Designing a minibinder for a bacterial DUF4258 domain-containing protein

How does a small helical binder hold on to a surface where leucines lie beside lysines? Leucine is best covered by something nonpolar, while the charged tip of lysine needs water or a polar partner. This site on a bacterial DUF4258 domain-containing protein presents both at close quarters. All structures and outcomes here are computed, and none has been confirmed by experiment.

The target sequence: MSNAAKKLSKQVLRSSGRTAANNLAEQLFMKQVKSNPLSGAKHLKNIIMNDSRWLASKGWIKMEQTKILKNGSKVVIHFVYNTITRKTADFKFK

The starting binder, 65 residues long: SFEEEKERLIREIEAAMSETSDPEAKAKYKEFIEYVRTEVDTRQELRDVASFFEDYRAALLAKNQ

A target helix supplies L24, A25, Q27, L28, K31 and Q32, a strand supplies K67 and L69, and the loop after it supplies K70 and N71. The binder meets them with its second and third helices and the connecting loop. Each round makes one or more swaps in the template, meaning the best binder so far.

1. Do E31R, T38A and F52Y damage the interface? Prediction: Yes, binding likely suffers badly. In the template, E31 hydrogen-bonds to the backbone of target L24, T38 grazes target K70, and F52 lies against the target helix. The variant has no reliable placement on the target, so the loss cannot be traced to any one swap.

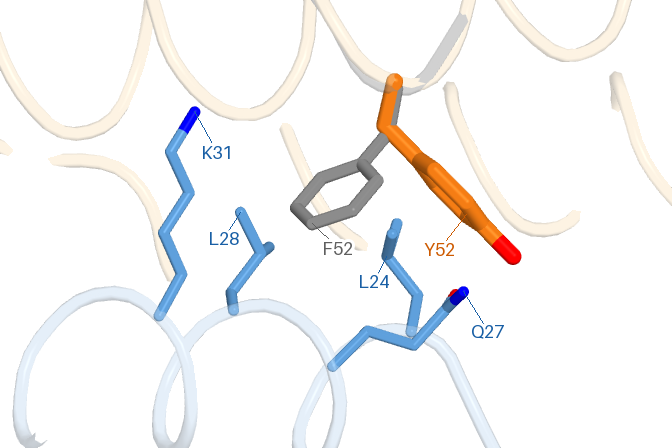
F52Y near target L24, Q27, L28 and K31, with the variant laid onto the earlier pose, the old side chain in gray, the new in orange and target residues in blue. Only one of the repeated predictions is pictured each time, with dashes for its possible hydrogen bonds; only those that persist from model to model count as bonds in the text.

2. What happens to binding with K28E, E39Y and E45S? Prediction: It decreases sharply. Binder K28 brushes target Q27, E39 holds the target loop, and E45 forms a salt bridge with target K67. Serine cannot replace that charge pair, but no dependable pose emerges to show which change matters.

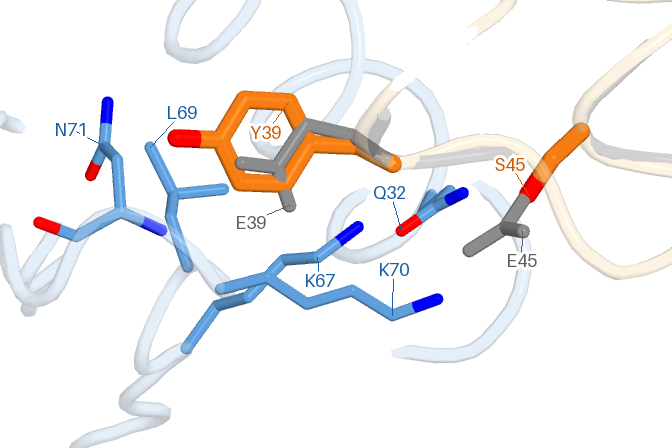
E39Y and E45S, overlaid on the earlier pose, near target Q32, K67, L69, K70 and N71.

3. Should we worry about E39Y on its own? Prediction: Yes, binding is expected to worsen greatly. Binder E39 rests against target L69 and K70 and hydrogen-bonds to the backbone of K70 and N71. With tyrosine the docking becomes uncertain, probably because a bulky, neutral ring cannot reproduce the carboxylate's hold on that backbone.

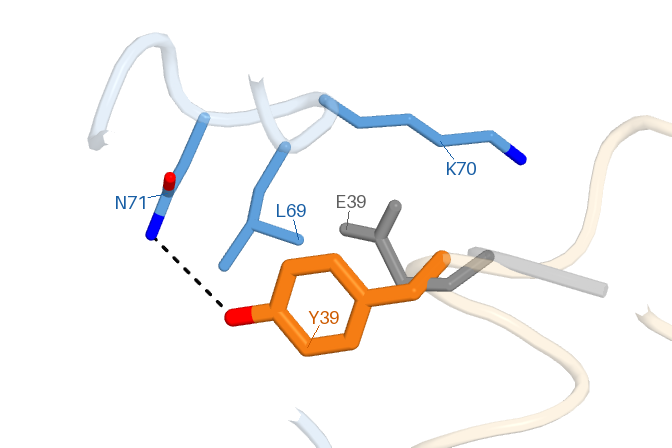
E39Y beside target L69, K70 and N71.

4. Weaker or stronger: the binder with E7Q and D48L? Prediction: Stronger. On the third helix, binder position 48 gives up its salt bridge with target K31, stays against L28 and reaches Q32, while binder F52 loses touch with target L24. Leucine plausibly covers target L28 better than a charged aspartate does. Position 7, on the first helix, makes no lasting contact, though its share is untested. Both swaps enter the template.

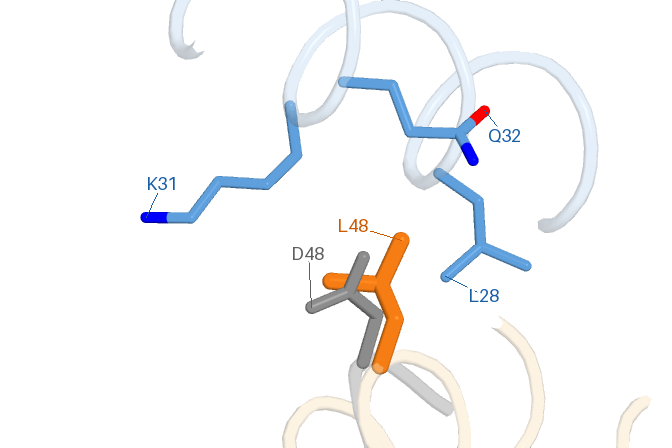
D48L beside target L28, K31 and Q32.

5. Do E31Q and E39V harm the interface? Prediction: Yes, binding likely suffers severely. Both of these second-helix glutamates hydrogen-bond to target backbone, and the variant finds no convincing pose. Valine's side chain cannot make such bonds, which echoes round 3, but E31Q may also contribute.

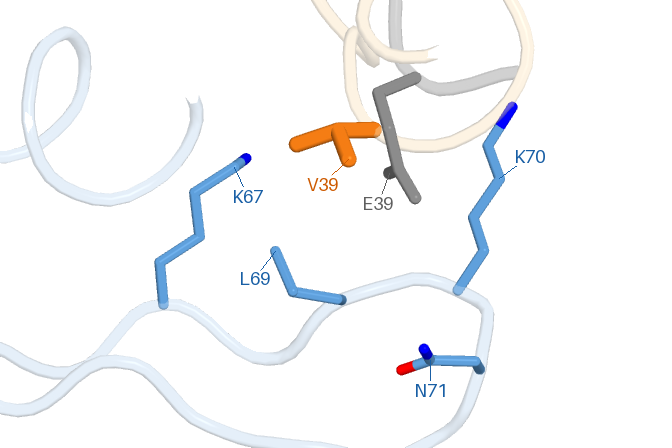
E39V beside target K67, L69, K70 and N71.

6. Suppose Y35E goes in: what happens to binding? Prediction: It falls steeply. In the template, Y35 spreads from the second helix over target L24, A25 and L28 and hydrogen-bonds to K67. Glutamate leaves the placement unresolved, presumably because it trades a broad ring for a charge over nonpolar surface.

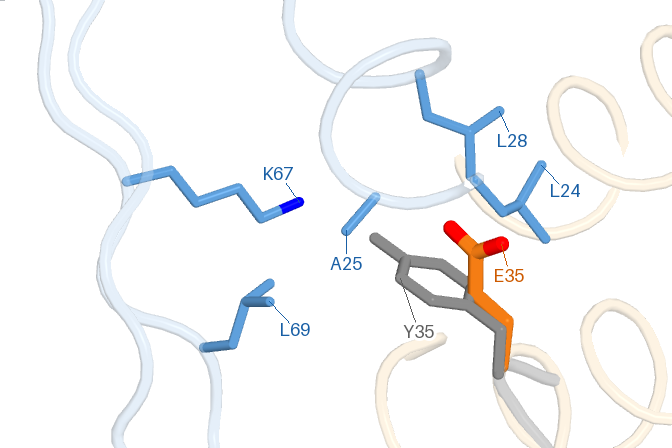
Y35E, overlaid on the earlier pose, near target L24, A25, L28, K67 and L69.

7. Is F52M cause for concern? Prediction: Yes, binding is expected to worsen. Methionine on the third helix touches target Q27, L28 and K31, just as phenylalanine does. Its flexibility may carry a cost, but the contacts do not explain the decline.

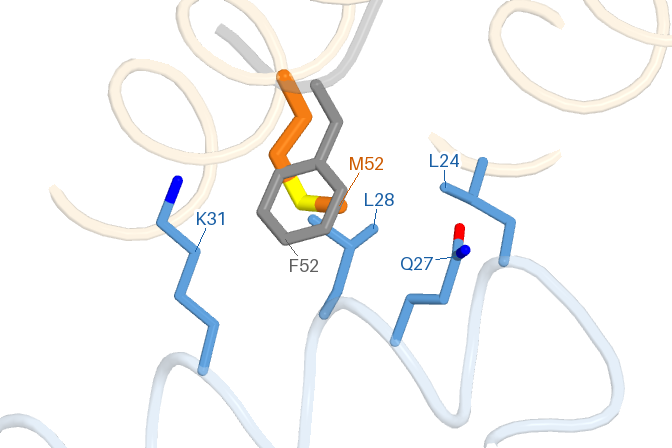
F52M beside target L24, Q27, L28 and K31.

8. Weaker or stronger with T38I and L48I? Prediction: Much weaker. Binder T38 only skims target K70, while L48 sits against target L28 and Q32. Isoleucine branches closer to the backbone than leucine and might fit there poorly, but with paired swaps and no trustworthy pose, that remains a guess.

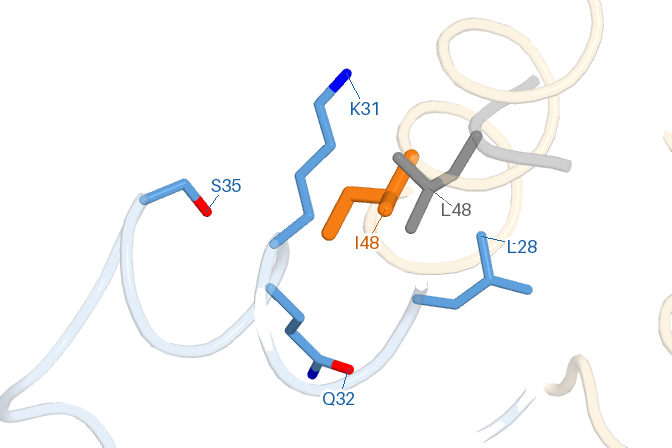
L48I beside target L28, K31, Q32 and S35.

9. Do K28E, E31Y and F52I damage the interface? Prediction: Yes, binding likely suffers heavily. All three positions face the target helix, where K28 hydrogen-bonds to target Q27, E31 bonds to the backbone of target L24, and F52 covers target Q27, L28 and K31. A charge reversal and two new shapes leave no clear binding mode, and their effects cannot be separated.

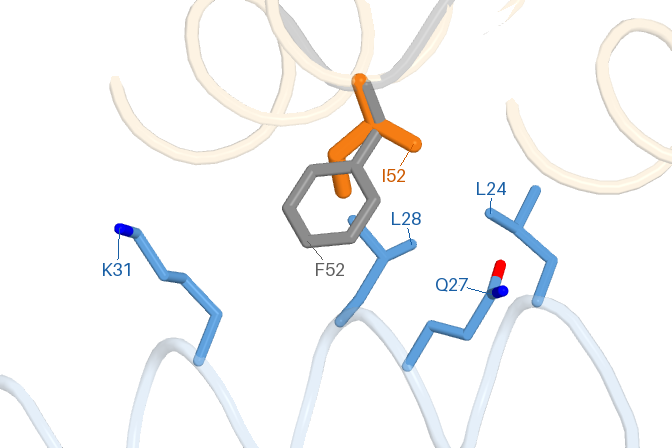
F52I, overlaid on the earlier pose, near target L24, Q27, L28 and K31.

10. What does F52T do to binding? Prediction: It increases greatly. Threonine keeps contact with target L28, lets go of Q27 and hydrogen-bonds to K31. Binder D55 gains a salt bridge with that lysine, while L48 leaves target Q32. A small hydroxyl-bearing side chain seems to give K31 polar company that neither phenylalanine nor methionine offers. F52T joins the template.

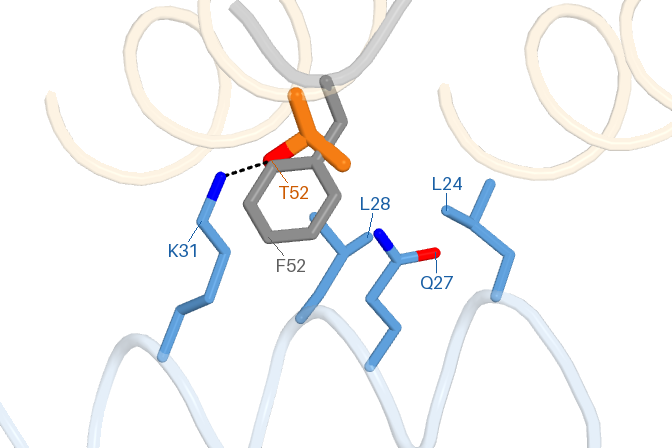
F52T beside target L24, Q27, L28 and K31.

11. Should we fear that D55E spoils binding? Prediction: No, it seems to leave binding about the same. The longer acid on the third helix keeps the salt bridge with target K31, while binder T52 now leans on that lysine without a hydrogen bond. Either acid apparently serves, and the template retains D55.

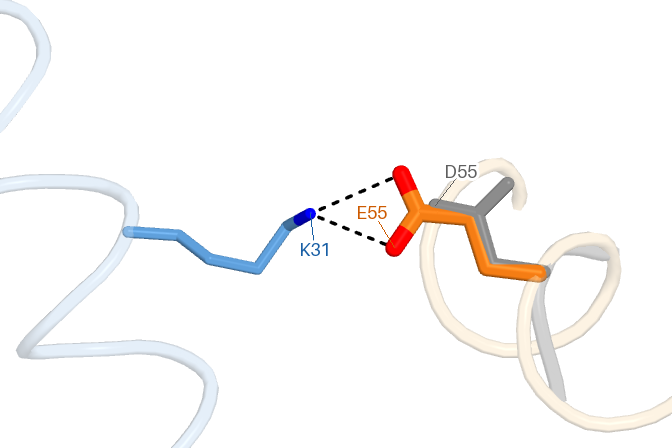
D55E beside target K31.

12. Weaker or stronger: the binder with D41P and L48F? Prediction: Far weaker. Proline removes the binder loop's salt bridge with target K70, and position 48 shifts from target L28 and K31 to Q32 and S35. Binder E39 and E45 pick up new contacts, but Y35 loses target L24 and K67, and E39 loses its bond to N71. A stiffer loop, a larger side chain or both may push the binder out of register.

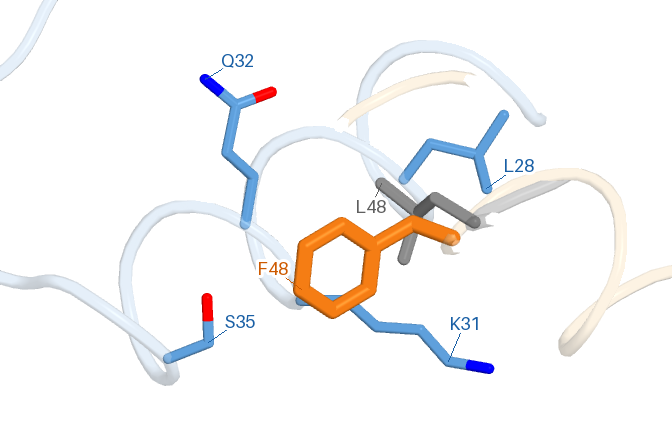
L48F beside target L28, K31, Q32 and S35.

13. Do M17L, T38V and D55E hurt the interface? Prediction: No, they likely benefit binding. Binder position 17, on the first helix, still has no steady partner, position 38 still grazes target K70, and position 55 still pairs with target K31, so the contacts leave the gain unexplained. Since D55E alone changes little, M17L or T38V probably plays a part. All three pass into the template.

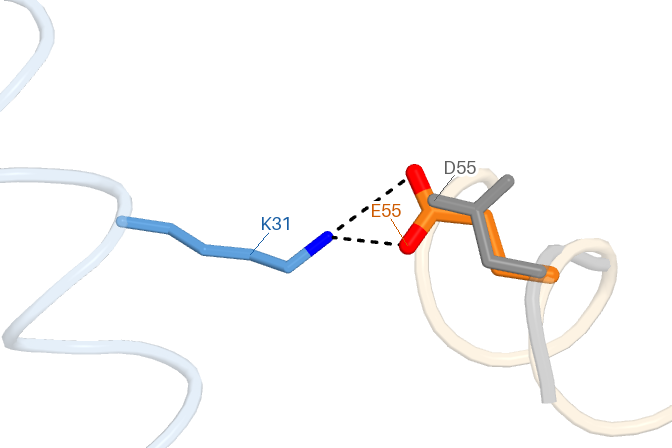
D55E with target K31.

14. What becomes of binding with K28T, F32W and Y35F? Prediction: It drops sharply. Binder K28 lightly touches target L24 and Q27, F32 rests on L24, and Y35 hydrogen-bonds to target K67. The variant cannot be placed with confidence. Extra bulk at 32 is one possible cause, as are the shorter side chain at 28 and the missing hydroxyl at 35.

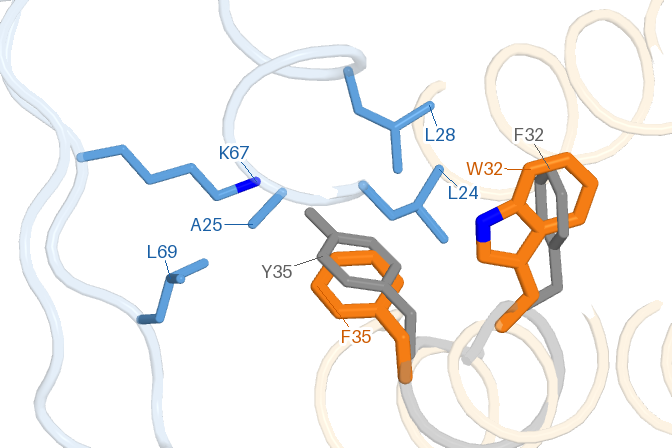
Y35F and F32W, overlaid on the earlier pose, near target L24, A25, L28, K67 and L69.

15. Should Y35H worry us? Prediction: No, binding seems to hold about level. Histidine covers target L24, A25 and L28 as tyrosine does, although the hydrogen bond to K67 goes. Set beside Y35E, this suggests that the ring's packing matters more than that bond. The template keeps Y35.

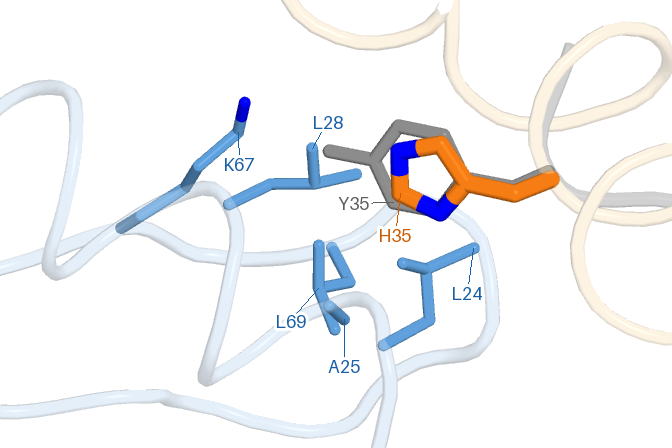
Y35H beside target L24, A25, L28, K67 and L69.

16. Weaker or stronger with V38H and E39L? Prediction: Weaker. Binder H38 stays at the fringe of target K70, while L39 touches N71 without glutamate's backbone bonds or its packing against L69 and K70. Binder Y35 also loses its bond to target K67. New contacts from binder K28 to target Q27 and from D41 to K70 apparently do not compensate. Suspicion again falls on position 39, though it is not isolated here.

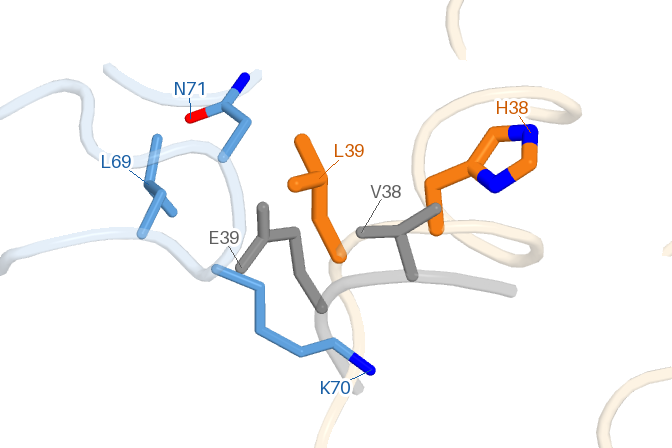
E39L and V38H beside target L69, K70 and N71.

17. Do E31V, Y35W and L48V damage the interface? Prediction: Yes, binding likely suffers. Tryptophan leaves target L24 and spans A25, L28, F29, Q32, K67 and L69, hydrogen-bonding to Q32, and binder K28, F32 and E34 gain contacts too. Yet V31 lacks the backbone bond to target L24, V48 loses target L28, and E39 releases target L69 and K70. The wider footprint appears to be worth less than the interactions lost.

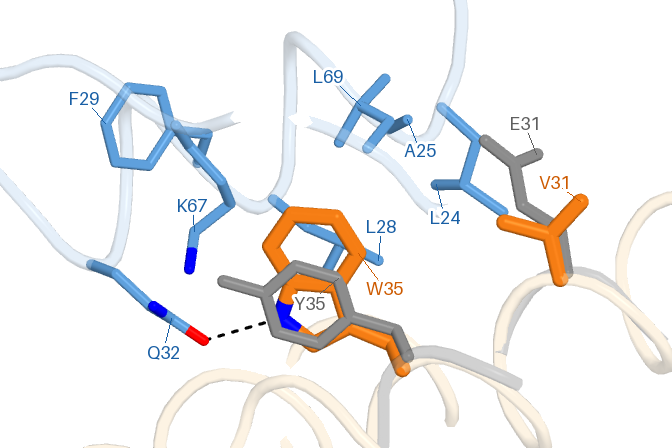
Y35W and E31V, with the old binder laid onto the new pose, near target L24, A25, L28, F29, Q32, K67 and L69.

18. What happens to binding with E31A, D41N and L48E? Prediction: It decreases greatly. Binder A31 hardly reaches target L24, N41 loses the salt bridge with target K70, and E48 turns from target L28 and K31 toward Q32 and S35. As in round 12, binder Y35 loses target L24 and K67, and E39 loses N71, suggesting that the disturbance spreads across the interface.

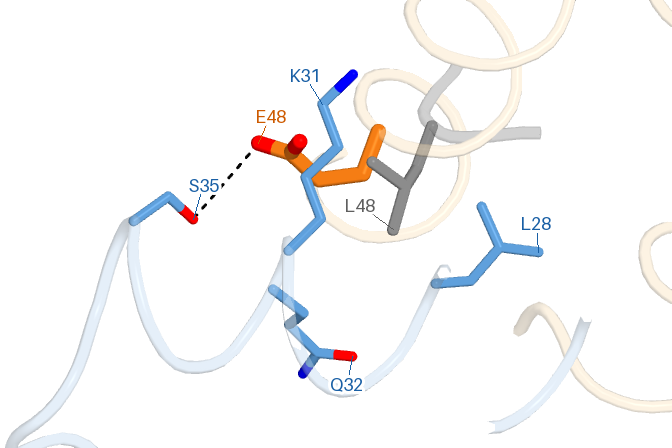
L48E beside target L28, K31, Q32 and S35.

The best design overall is the template from round 13, carrying E7Q, M17L, T38V, D48L, F52T and D55E. It is predicted to bind far better than the starting binder, with a confidently modelled interface.

Its sequence: SFEEEKQRLIREIEAALSETSDPEAKAKYKEFIEYVRVEVDTRQELRLVASTFEEYRAALLAKNQ

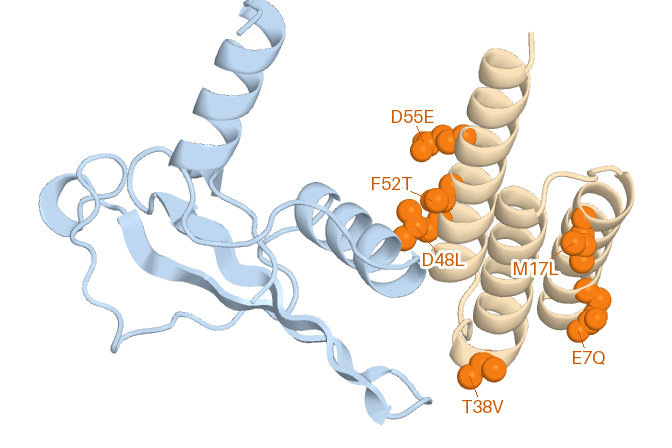
The whole final complex, with the target in pale blue, the binder in pale orange and the side chains that differ from the start as orange spheres.

So what does this target want from a binder? The predictions favor a nonpolar center over target L24, A25 and L28, built from binder F32, L48, V49 and a ring at 35, where tyrosine and histidine do about equally well. Around it they favor glutamates at 31 and 39 that hydrogen-bond to target backbone, with the firmer evidence at 39. In the best model, acids also meet the lysines: binder D41 with target K70, E45 with K67, and E55 with K31, where aspartate does about as well. The clearest gain comes from a small, polar threonine at 52, next to target K31.

The predictions argue against replacing E39, putting an acid at 35, or keeping a large nonpolar side chain at 52. Variants that replace E31, D41 or L48 also fare worse, though always with other swaps present. They favor preserving the backbone hydrogen bonds and the cover over target L28, even when a larger side chain offers to touch more of the target.